Q: The target is thioredoxin from Candidatus Tremblaya phenacola.

Target sequence: MSNYNITHLNDECFDKKIKELKGLGLVVFWAEWCGSCKLMFSVLNELIKELNIKVSIAKVNIDENNITAVKYEIRSIPTLLLFHDGKLIDNKIGALSKEQLKELITKGLNSN

Starting minibinder: SPSLVVTILRQAEEDKNPENRRAARRLLRRARKHEGDPELIRLAVKLYKARIAQAPDEKISAIYAEIFDAIDELD

A: All structures and binding outcomes here are computed predictions, and none has been measured.

Q: The first round changes the binder's isoleucine 8 to asparagine. Is predicted binding weaker or stronger?

A: Much weaker. Ile8, in the binder's first helix, rests against Val70 on a target helix. With asparagine, no reliable bound arrangement emerges, probably because a polar amide is a poor partner for valine's hydrocarbon side chain. The starting sequence remains the working design, the one each edit is made on and compared with.

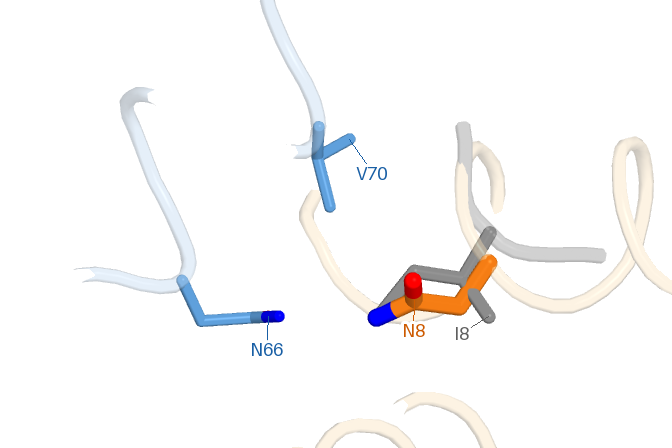
Isoleucine 8 to asparagine near target Asn66 and Val70, with the old side chain gray, the new one orange and target residues blue. In every panel, a dashed line is a polar contact in that particular model; the text goes by what most predictions agree on, which may be fewer bonds.

Q: With leucine 4 to phenylalanine, is the binder predicted to hold the target more tightly?

A: No, predicted binding is essentially unchanged. Leu4, also in the first helix, touches target Val70, and phenylalanine adds Ile67. Elsewhere, binder Gln11 trades its hydrogen bond to Val70's backbone for contact with Arg75, while binder Ile52 gains Trp33 but loses Ile74 and Ser76. These changes may cancel, and leucine stays.

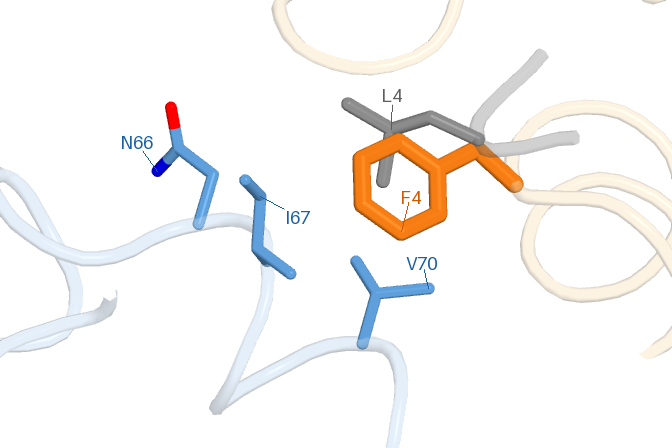
Leucine 4 to phenylalanine, with target Asn66, Ile67 and Val70.

Q: Is isoleucine 8 to tyrosine expected to raise affinity?

A: No, it sharply reduces predicted affinity. Isoleucine's contact with target Val70 gives way to an uncertain binding position. The long ring may be too bulky for this spot.

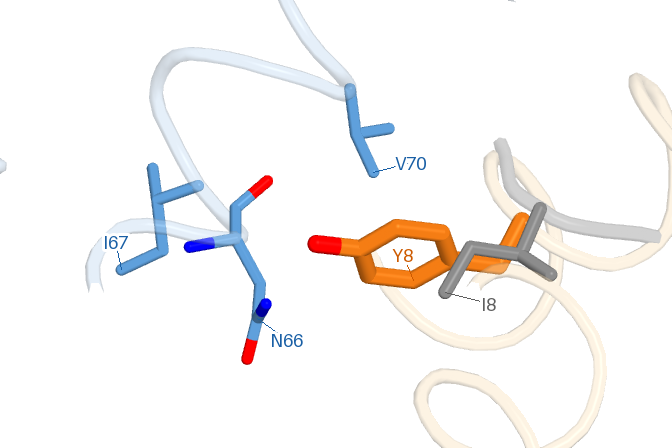
Isoleucine 8 to tyrosine, laid onto the earlier design's pose, with target Asn66, Ile67 and Val70.

Q: Weaker or stronger in the model: isoleucine 8 to alanine?

A: Weaker, though less severely than with asparagine or tyrosine, and again the placement is unreliable. A methyl group presumably covers too little of target Val70. Together, these variants suggest that position 8 needs a medium-sized hydrophobic side chain.

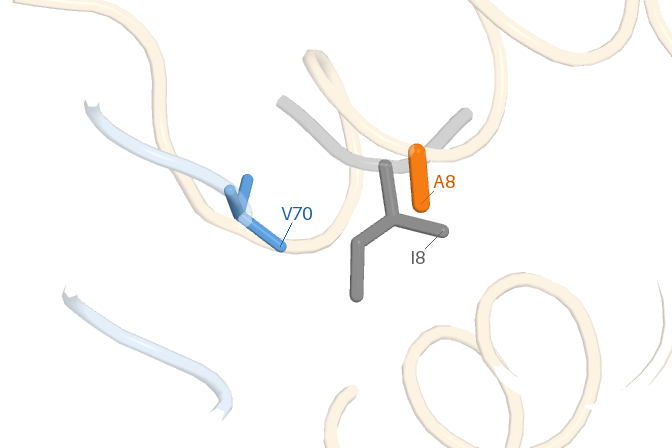
Isoleucine 8 to alanine, with target Val70.

Q: Does tyrosine 48 to histidine give tighter predicted binding?

A: No, it is predicted to be far weaker. Tyr48, in the binder's third helix, lies against target Ala69 and Val70 and hydrogen-bonds to the backbone of Ile74. The histidine variant has no dependable docking position. Its shorter, more polar ring probably cannot both cover that surface and reach the backbone.

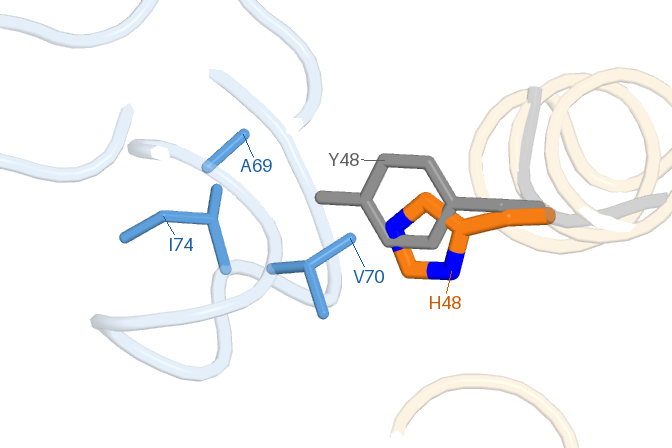
Tyrosine 48 to histidine, laid onto the earlier design's pose, with target Ala69, Val70 and Ile74.

Q: Do glutamate 14 to aspartate and isoleucine 52 to glutamate together improve computed affinity?

A: No, it falls steeply, and the model cannot place the binder with confidence. Glu14, in the first helix, only grazes target Arg75, whereas Ile52, in the third, nestles among target Ile62, Ile74, Arg75 and Ser76. Burying a charge beside those isoleucines is a plausible cause, but the edits are not tested separately.

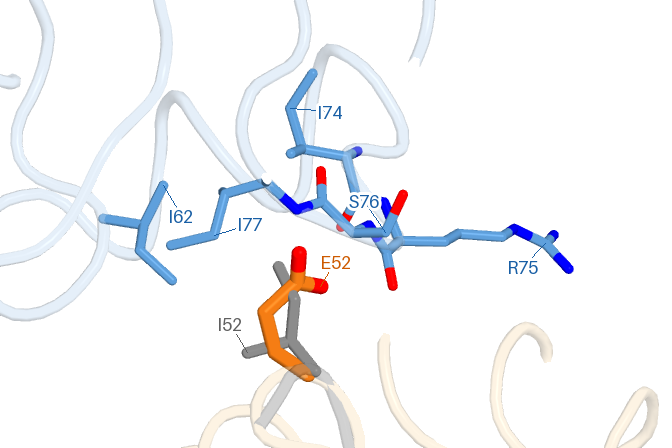
Isoleucine 52 to glutamate, laid onto the earlier design's pose, with target Ile62, Ile74, Arg75, Ser76 and Ile77.

Q: Is the prediction weaker or stronger with valine 45 to isoleucine?

A: Weaker. Both side chains touch target Asn66 from the third helix, so the extra carbon finds no new partner. Binder Gln11 again swaps its bond to Val70's backbone for contact with Arg75. That swap also occurs with Phe4 at no net cost, so the contacts leave this drop unexplained.

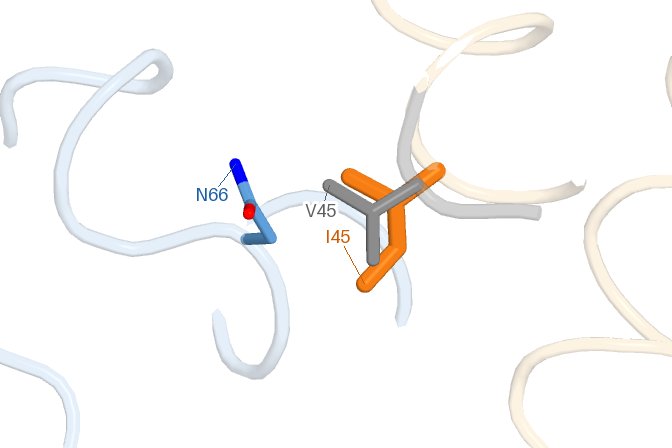
Valine 45 to isoleucine, with target Asn66.

Q: Is a binder with leucine 4 to isoleucine and threonine 7 to valine expected to bind more tightly?

A: No, predicted binding is much weaker. Leu4 and Thr7 both meet target Val70 from the first helix, and the variant finds no convincing fit. Branching closer to the backbone at position 4 or losing the hydroxyl at position 7 could be responsible.

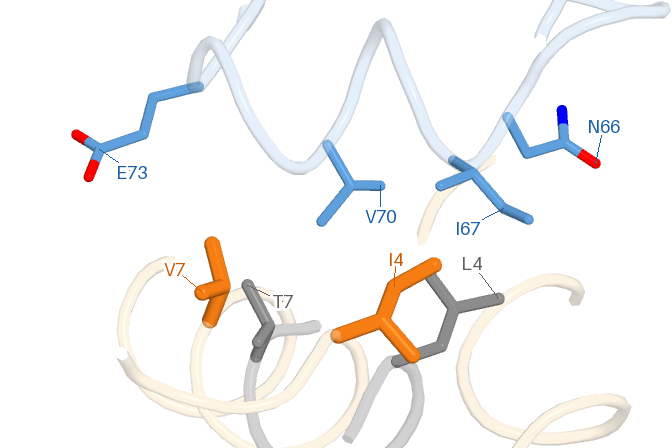
Leucine 4 to isoleucine and threonine 7 to valine, with target Asn66, Ile67, Val70 and Glu73.

Q: Do tyrosine 48 to arginine and isoleucine 52 to glutamate bring a predicted gain in affinity?

A: No, a large loss, with no trustworthy model of the complex. Both edits put charges where the binder meets nonpolar side chains: target Ala69 and Val70 at position 48, and Ile62 and Ile74 at position 52. Shedding water from those charges is probably costly, though neither edit can be singled out.

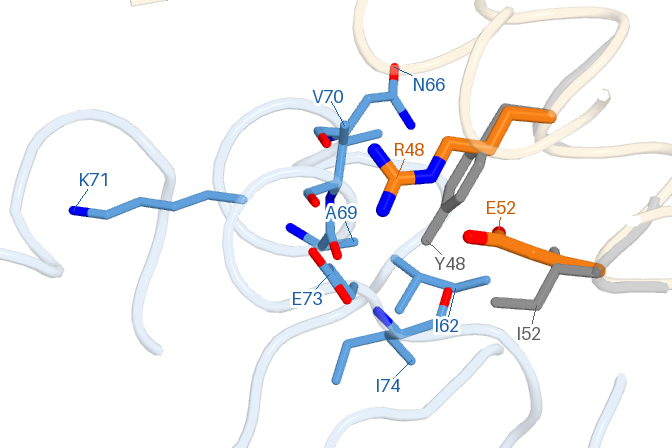
Tyrosine 48 to arginine and isoleucine 52 to glutamate, laid onto the earlier design's pose, with target Ile62, Asn66, Ala69, Val70, Lys71, Glu73 and Ile74.

Q: Weaker or stronger, as modelled: lysine 49 to asparagine?

A: Far weaker. Lys49 extends from the third helix, lies along Asp63 in a target loop and hydrogen-bonds to its backbone. With asparagine, the binder's position becomes uncertain. It is likely too short to make that bond, and it also lacks a positive charge to complement the aspartate.

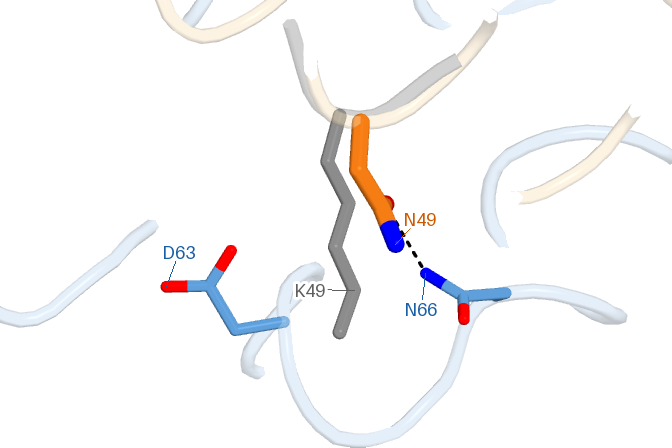
Lysine 49 to asparagine, with target Asp63 and Asn66.

Q: With alanine 23 to aspartate and tyrosine 48 to tryptophan, is the target predicted to be bound more tightly?

A: Yes, more tightly, and both edits enter the working design. Position 23, in the second helix, has no consistent target contact before or after. Trp48 keeps target Ala69 and Val70 and adds Ile62 and Asn66, although the bond to Ile74's backbone is absent in this model. Binder Ile52 exchanges Ile74 for Trp33, and Gln11 loses its bond to Val70. The broader ring is the likelier source of the gain, but it is not tested alone.

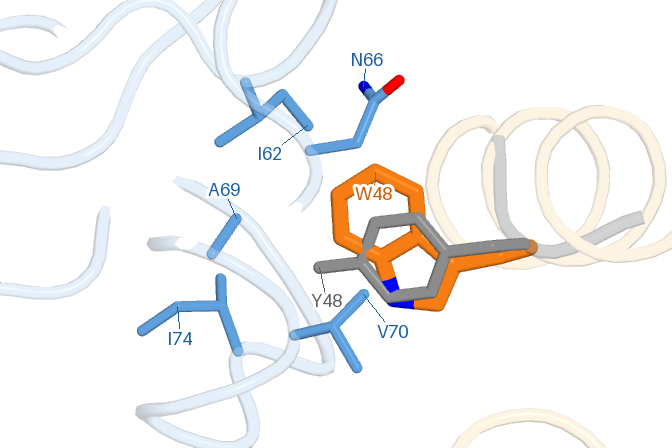
Tyrosine 48 to tryptophan, with target Ile62, Asn66, Ala69, Val70 and Ile74.

Q: Are leucine 4 to glycine and glutamate 14 to arginine expected to increase affinity?

A: No, they reduce predicted affinity. Glycine has no side chain and scarcely reaches target Val70. In the working design, Glu14 forms a salt bridge with target Arg75, while Arg14 has no lasting contact. Either loss could matter, and a hydrogen bond gained between binder Gln11 and target Glu73's backbone apparently does not compensate.

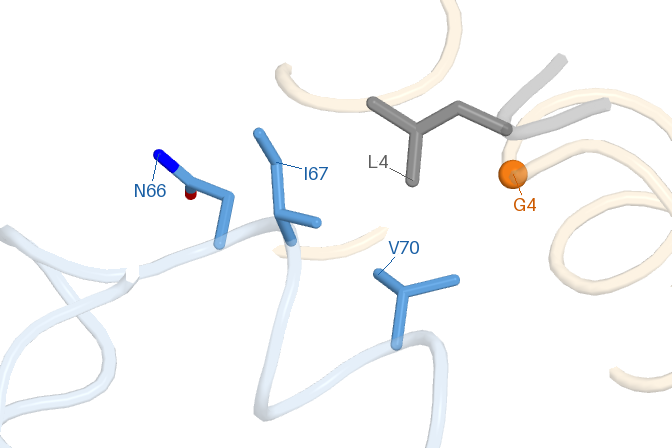
Leucine 4 to glycine, with target Asn66, Ile67 and Val70.

Q: Is modelled binding weaker or stronger with valine 45 to phenylalanine and alanine 53 to serine?

A: Weaker. Phe45 extends beyond target Asn66 to Ile67 and Val70. Ser53, in the third helix, touches target Trp33 as alanine does, while binder Ile52 shifts from Trp33 to Ile74. Crowding at position 45 would fit the isoleucine result, but a polar hydroxyl against Trp33 could also be the cause. Touching more of the target does not guarantee a better prediction.

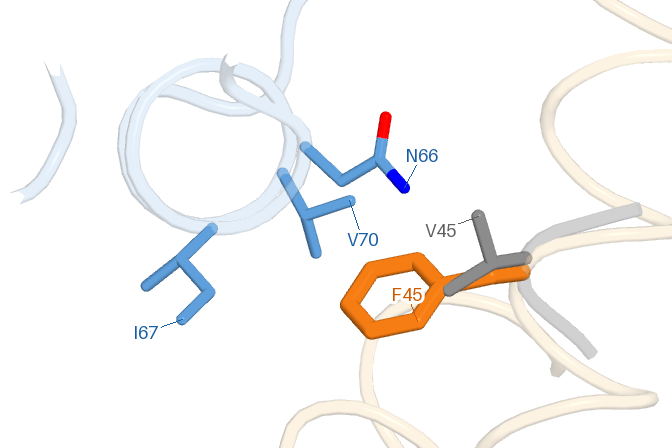
Valine 45 to phenylalanine, with target Asn66, Ile67 and Val70.

Q: Does leucine 4 to methionine make predicted binding tighter?

A: Yes, much tighter, and it joins the working design. Where leucine meets only target Val70, methionine lies across Asn66, Ile67 and Val70, and binder Gln11 picks up contact with Arg75. Phenylalanine also reaches Ile67, without benefit on the starting design, so the advantage may come from a flexible, unbranched chain that follows the helix surface.

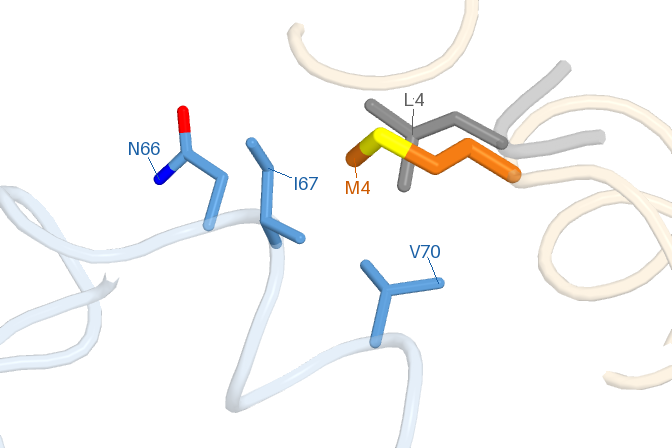
Leucine 4 to methionine, with target Asn66, Ile67 and Val70.

Q: Is glutamine 11 to methionine a gain in computed affinity?

A: Yes, predicted affinity improves, and the edit is kept. In the working design, Gln11 in the first helix hydrogen-bonds to target Glu73's backbone and touches Arg75. Methionine gives up the bond but rests against both loop residues, plausibly along their hydrocarbon portions. Binder Glu14 also settles against Arg75, and Ile52 regains Ile74. Closer packing seems to outweigh a hydrogen bond whose partner varies between models.

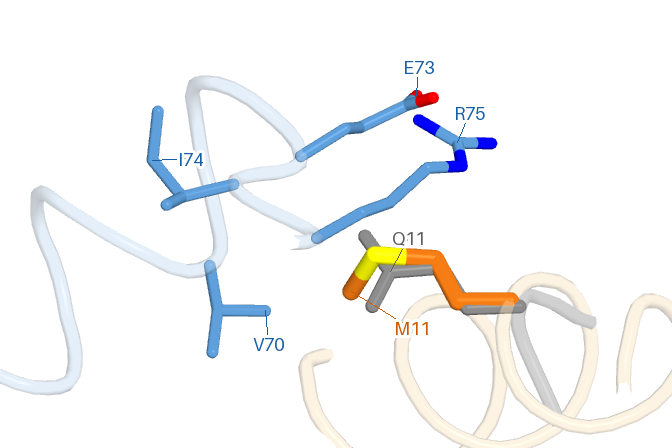
Glutamine 11 to methionine, with target Val70, Glu73, Ile74 and Arg75.

Q: Weaker or stronger in the predictions: isoleucine 8 to threonine with glutamate 14 to lysine?

A: Weaker. Thr8 still touches target Val70, but is smaller and more polar. Lys14 replaces the salt bridge to target Arg75 with a nearby positive charge, which should repel. Binder Met11 gains Val70, and Ile52 loses Ile77. Both edits look unfavorable, and their shares cannot be separated.

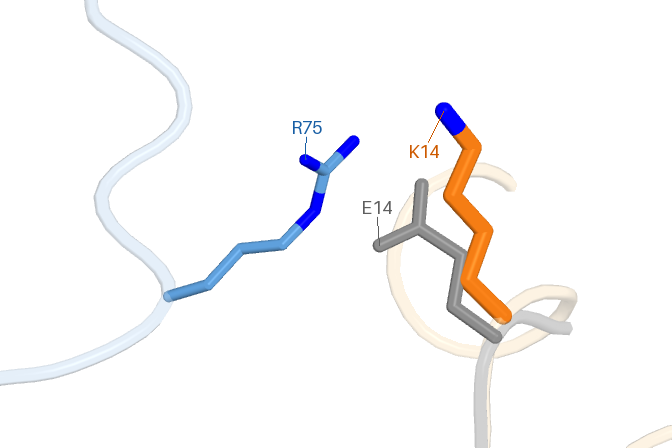
Glutamate 14 to lysine, with target Arg75.

Q: With tryptophan 48 to valine, is the binder expected to bind more tightly?

A: No, predicted binding is far weaker. In the working design, Trp48 spans target Ile62, Asn66, Ala69 and Val70, and here it also hydrogen-bonds to Ile74's backbone. The valine variant has no well-defined bound position. Valine is hydrophobic but probably too small to fill the space, and its side chain cannot donate that bond.

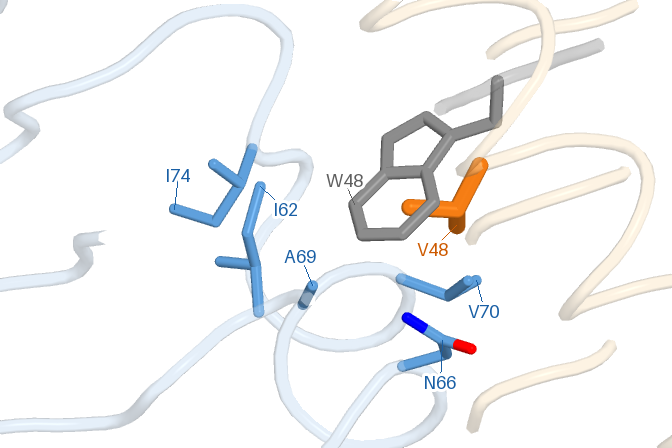
Tryptophan 48 to valine, with target Ile62, Asn66, Ala69, Val70 and Ile74.

Q: Which design comes out best overall?

A: The one carrying leucine 4 to methionine, glutamine 11 to methionine, alanine 23 to aspartate and tyrosine 48 to tryptophan. It is predicted to bind far better than the starting design, with a confidently modelled interface.

Final sequence: SPSMVVTILRMAEEDKNPENRRDARRLLRRARKHEGDPELIRLAVKLWKARIAQAPDEKISAIYAEIFDAIDELD

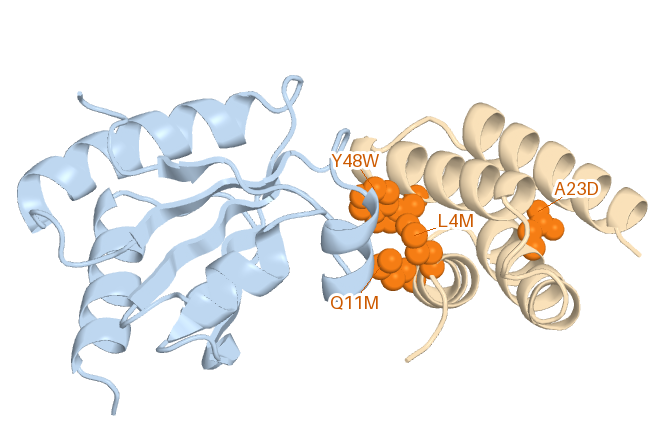
The whole final complex, with the target pale blue, the binder pale orange and side chains that differ from the start as orange spheres.

Q: What does this target want from a binder?

A: The predictions favor well-fitted hydrophobic cover over the target helix around Val70 and its neighboring loops. On the binder's first helix, that means flexible methionine at position 4 across Asn66, Ile67 and Val70, medium-sized isoleucine at 8 against Val70, and methionine at 11 along Glu73 and Arg75. On the third, they favor compact valine at 45 and a large aromatic at 48 that can donate a hydrogen bond to Ile74's backbone, with tryptophan in the best design. Lys49 supplies the reach to target Asp63.

Less certainly, since these positions change only in paired edits, they favor Ile52 among the target's loop isoleucines, Glu14 opposite Arg75, Thr7 beside Val70 and Ala53 against Trp33. They argue against polar, tiny or bulky replacements at 8, extra bulk at 45, smaller side chains at 48 or 49, charges at 48 or 52, and a positive charge facing the target's Arg75.